The target was an acyl carrier protein from Streptomycetaceae.

Target sequence: MTDSATDLAVPETATDAAGAADVTDAAVDPELRGRALDGILLLLPRVLKRELPEIGENACLFDEVGLTSAATLELILELEDHLDVQIDVEGIDQDDLRSVGTLAGFVAGHVIAED

Starting nanobody, numbered sequentially along the chain: DVQLVESGGGLVQPGGSLRLSCAASGFTSSFGLMGWFRQAPGKEREFIGAIFSLLDPTFYAISEKGRFTISRDNSKNTLYLQMNSLRPEDTAVYYCAKHKSLRQLLKGEADYWGQGTLVTVSS

Modelled complex:
């Protein structure tokens, strides 16, 4: 006759993400990403010293566009001037450098805050 | 935190060669952006070049082209500076440095500096 009501009543009703801020999505400024994307497309022919075919943001930087590692550093410097920002490159990896679009996202997410 | 320890300095005759090493240690997952500087007696610290840790590129000051080569060995977490055709004016303390910003590193700013290794070029 004894029945213990086990209170498993941490119901996950409040764990719905509907009320949680989407902080990671809000951390990347869409305007800055767009400016970075446009800047990369503008500057790539300049740093490579050649005309490029029409390329989209999914174009692979090394395998398709032909970006070299030395040109990558030059591109970052030119982007800093173009966007008037400083870019934190310490944590950059191969996934960030895969395509025009991934680099734009990296740039937008890694501007160094100026005080 | 990253520690940087230079080695390989010493006395060398003009026209000789020397290879400097910079051993990096710490909890970083990569080299990041590292560079070499030098400071001759009575002069300001001078940028030599930088390397981007995940790629093979080097970025050199124009005045040192042709004589100096920067390389790395990721298995040893070590950055190298190969110096050829050395001249007495290359006598200096050589430093490696690490910074997150390429522009600031080119201006001579760094988050981390090594202690330096002395290179003396004389007969």
């Amino acid at each position: 006759m004894t029945d213990s009501a086990t209170d498993l009543a941490v119901p996950e009703t409040a764990t719905d993400a509907a009320g949680a801020a989407d902080v990671t999505d809000a951390a990347v400024d869409p305007e800055l990403r767009g400016r970075a994307l446009d800047g990369i497309l503008l500057l790539l022919p300049r740093v490579l010293k050649r005309e490029l075919p029409e390329i989209g943001e999914n174009a692979c930087l090394f395998d398709e566009v032909g970006l070299t590692s030395a040109a990558t550093l030059e591109l970052i410097l030119e982007l800093e001037d173009h966007l008037d920002v400083q870019i934190d490159v310490e944590g950059i990896d191969q996934d960030d450098l895969r395509s025009v679009g991934t680099l734009a996202g990296f740039v937008a997410g890694h501007v160094i805050a100026e005080d | 935190d990253v520690q940087l320890v230079e080695s390989g300095g010493g006395l060398v005759q003009p026209g000789g060669s020397l290879r400097l090493s910079c051993a990096a240690s710490g909890f970083t997952s990569s080299f990041g952006l590292m560079g070499w500087f030098r400071q001759a007696p009575g002069k300001e610290r001078e940028f030599i070049g930088a390397i981007f840790s995940l790629l093979d590129p080097t970025f050199y000051a124009i005045s040192e082209k042709g004589r100096f080569t920067i390389s790395r060995d990721n298995s040893k977490n070590t950055l190298y500076l190969q110096m050829n055709s050395l001249r007495p004016e290359d006598t200096a303390v050589y430093y490696c440095a690490k910074h997150k910003s390429l522009r600031q590193l080119l201006k001579g700013e760094a988050d981390y500096w090594g202690q330096g290794t002395l290179v003396t070029v004389s007969s």

All structures and binding effects described here are model predictions, and experiments might show otherwise.

The first candidate, G32R+R103H, was predicted to diminish binding relative to the starting design. In the binder's CDR3, R103 had formed salt bridges with target E80 and D81 and a hydrogen bond to the backbone of target L77, while G32 in CDR1 only grazed target E90. The mutant could not be placed reliably on the target, but a shorter, mostly uncharged histidine would probably serve that acidic pair poorly.

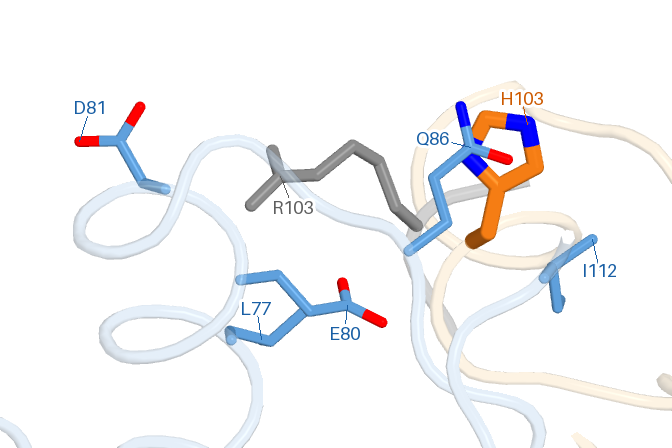
R103H beside target L77, E80 and D81, with the old side chain in gray, the new one in orange and target residues in blue. Only one of the repeated predictions is pictured each time, with dashes for its possible hydrogen bonds; the text goes by what most predictions agree on, which may be fewer bonds.

Predicted affinity decreased with K100W+L102I+R103Y. In the incumbent, K100 lay against target D88 and I112, and L102 against the helical target residues L73 and L77. No dependable geometry emerged for the replacements. Exchanging two positive side chains for aromatic ones beside acidic residues was a plausible cause, although the altered branching at position 102 may also have mattered.

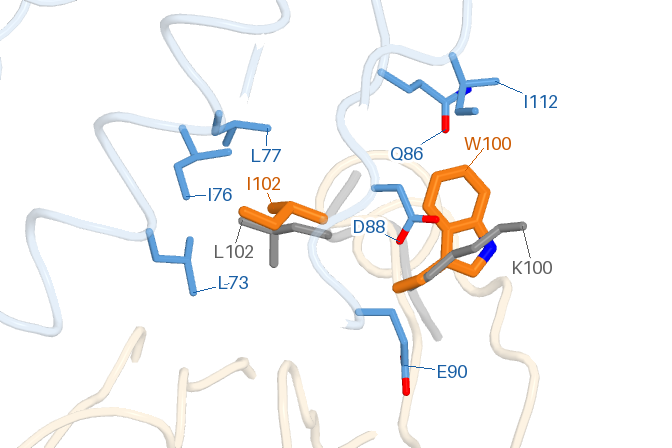
K100W and L102I with target L73, L77, D88 and I112.

The pair S30R+F52R was predicted to be strongly deleterious. Binder S30 had no consistent partner, whereas F52 in CDR2 sat among target T72, L73, I76, V89 and I92. The new arrangement was uncertain, but placing a charge in this largely nonpolar patch would be expected to cost hydration with little in return.

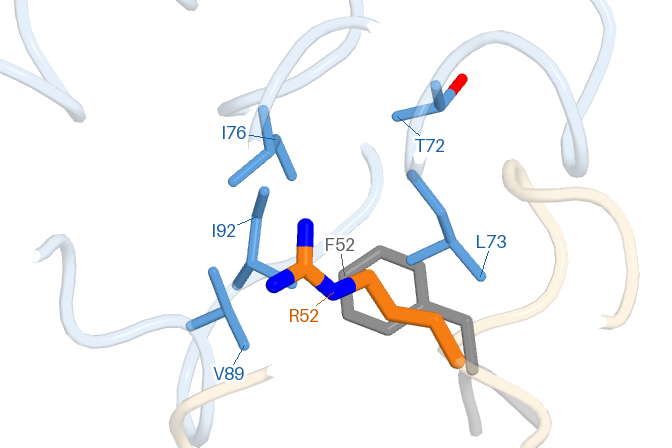
F52R, superimposed on the earlier design's pose, among target T72, L73, I76, V89 and I92.

For G32Y+L55Y+R103N, predicted binding was weaker. Binder L55 had rested on target F62 and S69, and the mutant's own contacts could not be established. Asparagine lacks both the charge and the reach that let R103 pair with target E80 and D81, which may explain the loss. The two bulky tyrosines could have contributed as well.

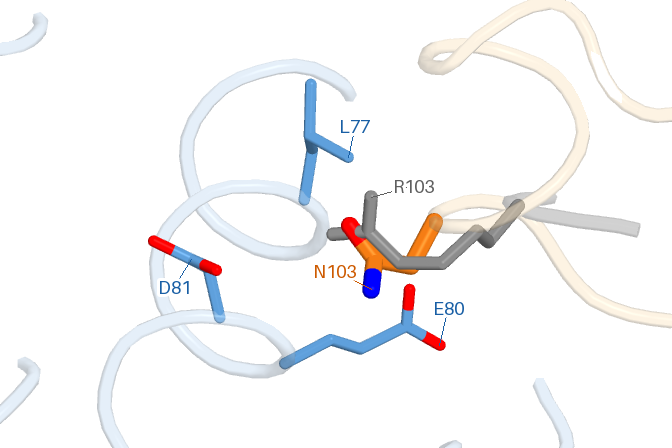
R103N with target L77, E80 and D81.

Combining L33W+D56H+L102Y was predicted to be severely damaging. Binder L33 had contacted target V89, L102 had met target L73 and L77, and D56 only brushed target S69. With no trustworthy structure for the candidate, one tentative reading was that the larger rings overfilled spaces suited to leucine.

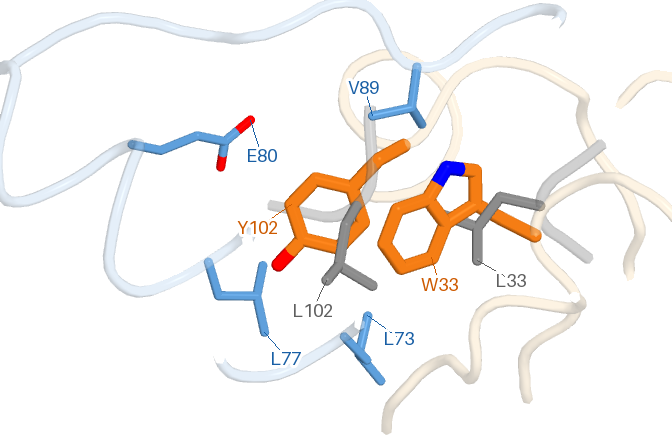
L102Y and L33W with target L73, L77, E80 and V89.

The adjacent mutations R103Q+Q104R were predicted to be deleterious. They removed the charge facing target E80 and D81 and replaced the glutamine that had hydrogen-bonded to target Q86. Their new contacts were unresolved. Because the loop's net charge was unchanged, the result suggested that the position of its arginine mattered.

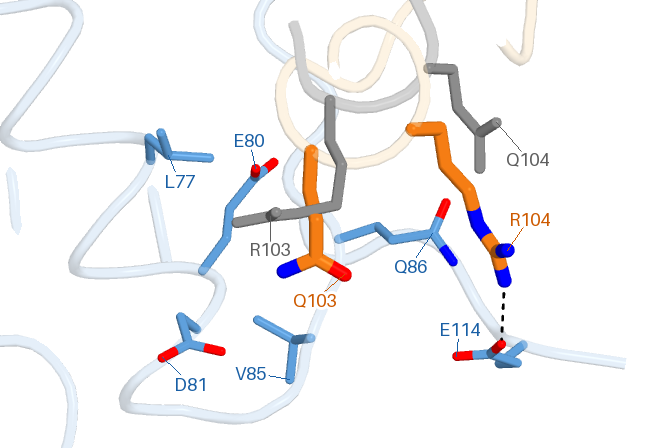
R103Q and Q104R near target E80, D81, Q86 and E114.

In CDR2, L54F+L55I was predicted to be about neutral. Binder L54 had contacted only target D93, while F54 also reached I92, Q94 and L97. Next door, I55 retained target S69 but lost F62. Gain and loss may have offset each other, and the starting design remained the incumbent.

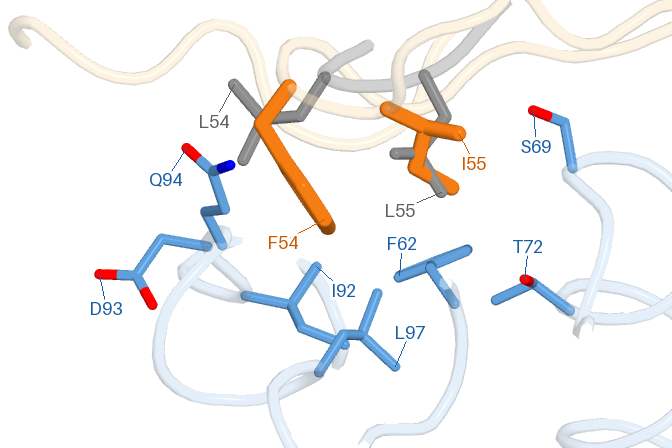
L55I and L54F with target F62, S69, I92, D93, Q94 and L97.

With L54V+H99F+K100R, predicted affinity increased greatly. Although smaller than leucine, V54 added target I92, Q94 and L97 to the existing D93 contact, and its backbone hydrogen-bonded to Q94. R100 preserved the lysine's contacts with target D88 and I112 and the main-chain hydrogen bond with V89, and gained a salt bridge to D88, an interaction to which the planar guanidinium group is well suited. Neither residue at binder position 99 engaged the target consistently.

Elsewhere, binder L55 traded target F62 for L73, and Q104 lost its hydrogen bond to target Q86. R103 exchanged its salt bridge with target E80 for one with D84, while its backbone bonded to E80. Closer seating of CDR2 and the new charge pairing were both plausible contributors, but no mutation could be credited alone. All three were carried forward in the new incumbent.

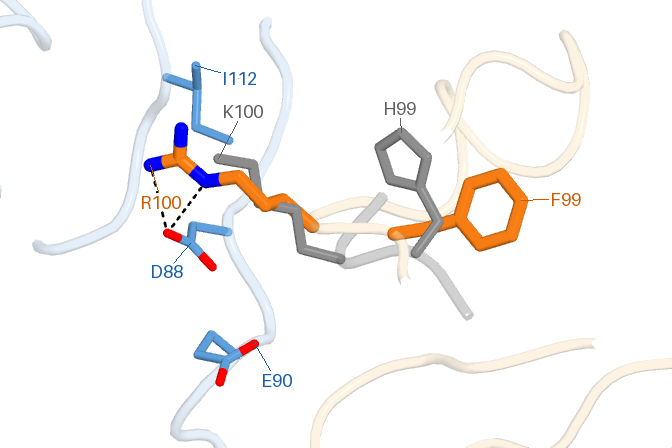
K100R and H99F near target D88, E90 and I112.

On this background, V54I+R103L was predicted to diminish binding. I54 reproduced the valine's contacts. L103 still lay against target Q86 and kept its backbone hydrogen bond to E80, but lost the salt bridge with D84 and the bond to the backbone of V85. The missing polar interactions, which a hydrocarbon side chain cannot supply, seemed the likelier explanation.

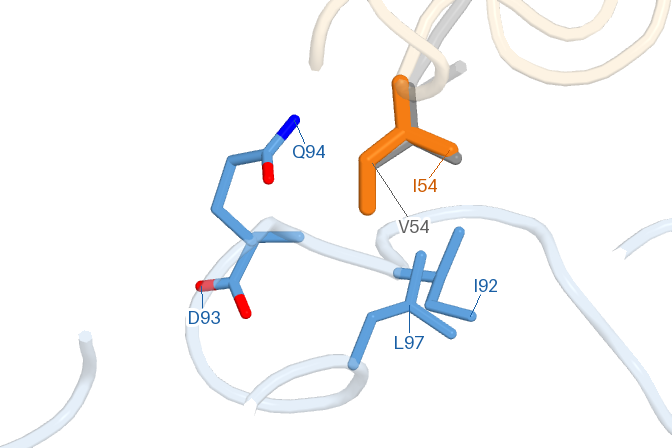
V54I with target I92, D93, Q94 and L97.

Predicted binding was weaker for F27Y+L55F. Binder F27 had made marginal contact with target E90, which Y27 did not sustain. F55 kept the leucine's partners, target S69, T72 and L73, and added F62 and L97. The contacts therefore did not explain the decline, and touching more of the target was no guarantee of improvement.

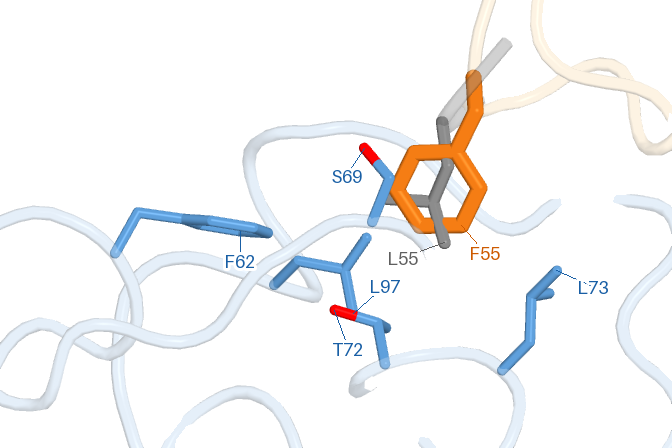
L55F among target F62, S69, T72, L73 and L97.

The candidate S29H+F31L+F52W was predicted to be damaging. Binder position 29 lost a faint contact with target G91, and position 31 had no regular partner before or after. W52 met the same target residues as F52, namely L73, I76, V89 and I92. The larger indole may have fitted less comfortably, but the contacts revealed no clear cause.

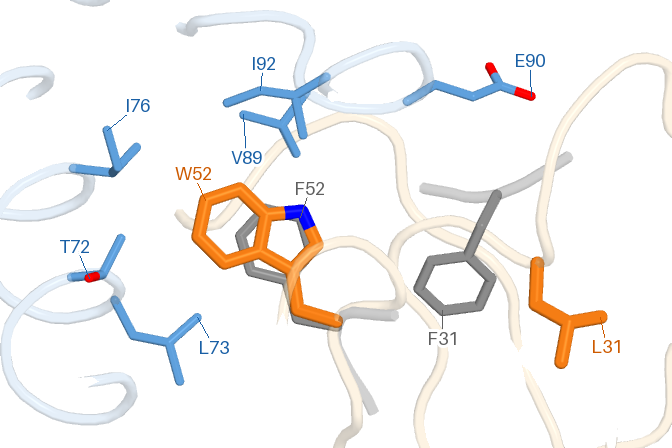
F52W and F31L with target L73, I76, V89 and I92.

Predicted affinity decreased sharply with K98R+R100N. In the incumbent, K98 and R100 formed salt bridges with target E90 and D88, respectively. The candidate's placement was unreliable. Since K98R conserved a positive charge and R100N removed one, loss of the D88 pairing was the more obvious suspect, though the two effects were not separated.

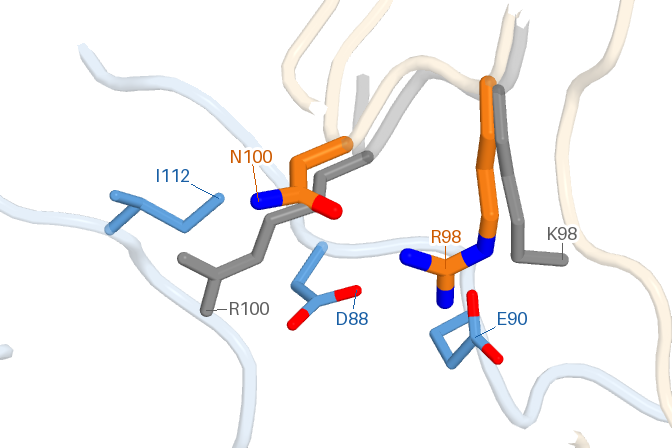
R100N and K98R, overlaid on the earlier design's pose, with target D88, E90 and I112.

Together, G32Y+F52D+R103S were predicted to be highly deleterious, and no well-defined complex resulted. Aspartate would bring a negative charge to the hydrophobic patch that F52 had covered, and serine could not replace the salt bridge from R103 to target D84. Tyrosine also added bulk where G32 had skimmed target V89 and E90. Any of these could have been costly.

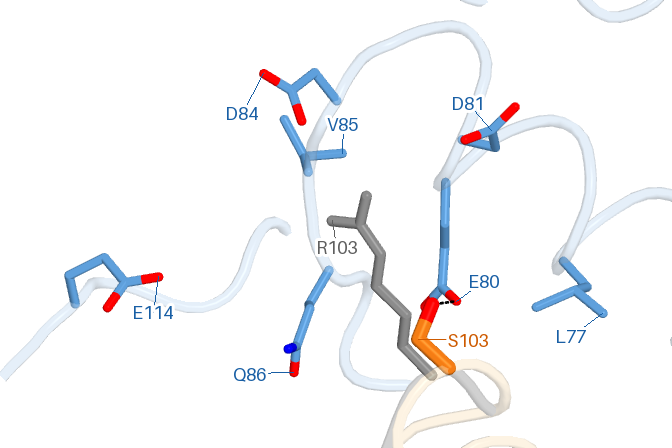
R103S near target E80, D81, D84, V85 and Q86.

For F31L+L55P, predicted binding was much weaker. Binder F31 had no persistent contact, whereas L55 lay across target S69, T72 and L73. The mutant's contacts were indeterminate, but proline would shorten this nonpolar side chain and restrict the backbone, possibly distorting CDR2. An indirect effect of F31L could not be excluded.

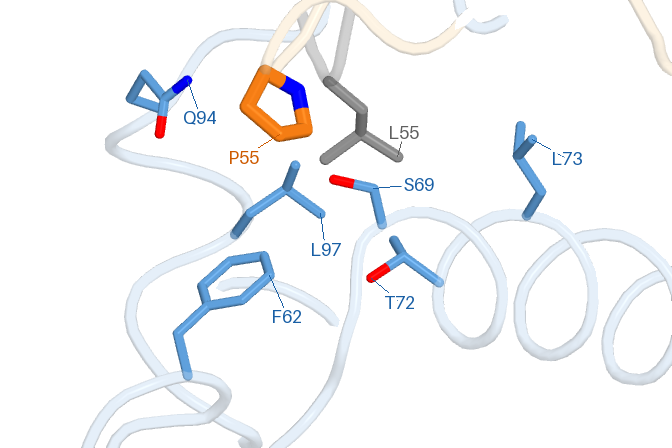
L55P, placed on the earlier design's pose, with target S69, T72, L73 and L97.

The combination F52I+R100H was predicted to diminish binding substantially. Without a credible placement, the reasons could only be inferred. Isoleucine remains hydrophobic but lacks the broad ring that had spanned target L73, I76, V89 and I92, and histidine was unlikely to maintain the arginine's salt bridge to target D88.

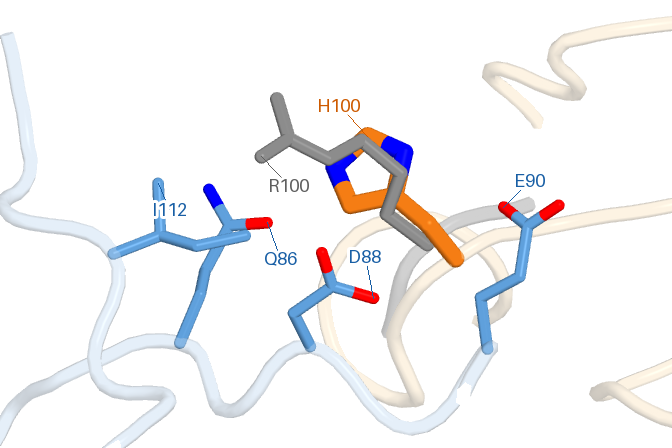
R100H with target Q86, D88, E90 and I112.

The pair P57V+Q104R was predicted to be beneficial. Binder P57 had lacked a regular partner, whereas V57 rested on target S69. Q104 had only grazed target Q86, but R104 lay against it and formed a hydrogen bond. Nearby, binder R103 switched a hydrogen bond from the backbone of target V85 to that of E80.

Either mutation could have supplied the gain, and both passed into the incumbent. Q104R had earlier accompanied R103Q in an unfavorable candidate. The contrast was consistent with a second arginine complementing R103 on this acidic surface without being able to replace it, although the backgrounds differed.

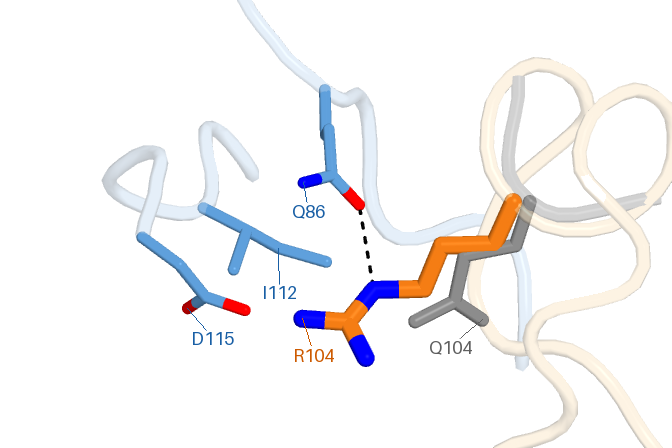
Q104R near target Q86, I112 and D115.

Against the updated incumbent, predicted affinity decreased markedly with V54N+L55Y+R100N. Binder V54 had contacted target I92, D93 and L97, and L55 had covered target S69, T72, L73 and L97. The new interface could not be defined. More polar side chains probably suited these partly hydrophobic surfaces less well, while R100N again removed the charge opposite target D88.

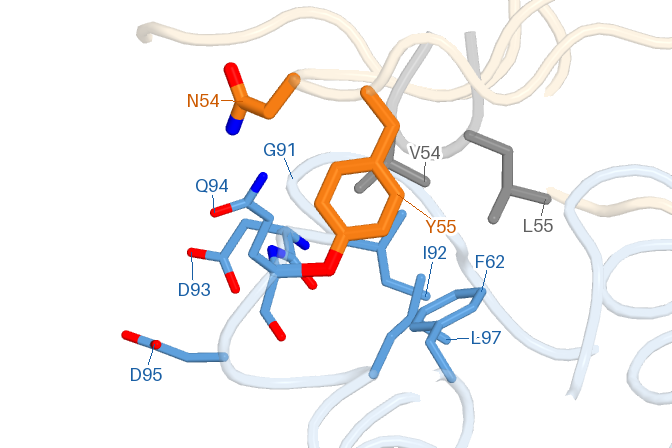
L55Y and V54N with target F62, I92, D93, Q94 and L97.

In CDR3, R100F+S101W+L106F was predicted to be very damaging. F100 retained the main-chain hydrogen bond with target V89 but left D88 and I112 for E90, forfeiting the salt bridge. W101 contacted target Q86 and I112 in place of the serine's hydrogen bond to Q86, and F106 lost the leucine's contact with target L77. Binder R103 also lost its bridge to target D84 and its bond to the E80 backbone, and R104 no longer lay against target Q86. The aromatic residues thus appeared to unsettle the polar network along the loop.

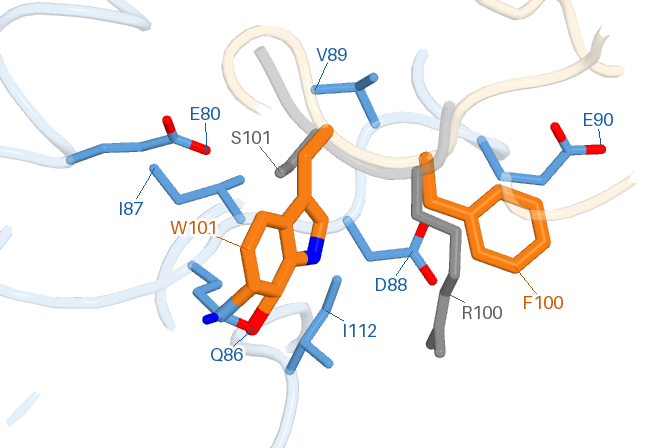
R100F and S101W with target Q86, D88, V89, E90 and I112.

The best design overall carried L54V+P57V+H99F+K100R+Q104R. Its predicted binding was far stronger than that of the starting nanobody, and its interface was modelled with confidence.

Final sequence: DVQLVESGGGLVQPGGSLRLSCAASGFTSSFGLMGWFRQAPGKEREFIGAIFSVLDVTFYAISEKGRFTISRDNSKNTLYLQMNSLRPEDTAVYYCAKFRSLRRLLKGEADYWGQGTLVTVSS

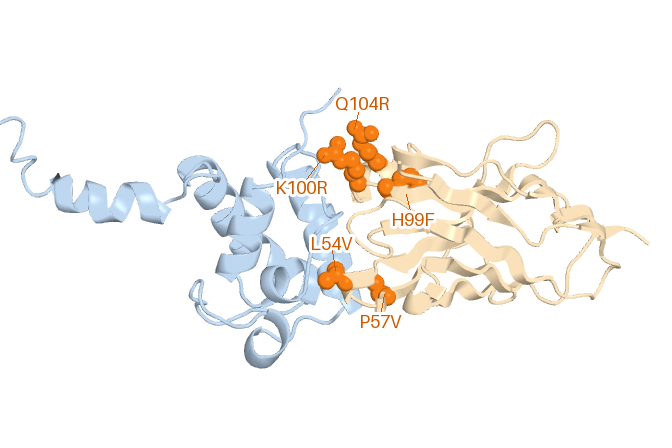
The whole final complex, with the target in pale blue, the binder in pale orange and the side chains that differ from the start as orange spheres.

The predictions favored a binder that matched two kinds of surface on this target. The hydrophobic region around target L73, I76, L77, V89, I92 and L97 was covered by binder F52 and F59 and the aliphatic residues L33, V54, L55, L102 and L106, with V57 nearby on target S69. Phenylalanine at position 52 and moderately sized nonpolar side chains around it fared best. The acidic region called for long, positive side chains, with R100 pairing with target D88 and R103 with target D81, D84 and E114. Between them, binder S101 and R104 supplied hydrogen bonds to target Q86.

The predictions argued against removing the positive charge at binder position 100 or 103, introducing a charge at 52, placing proline at 55, or loading CDR3 with aromatic residues. Because every candidate carried several mutations, these preferences were inferred from combinations, and they were best supported at positions 52, 100 and 103, where varied replacements pointed the same way.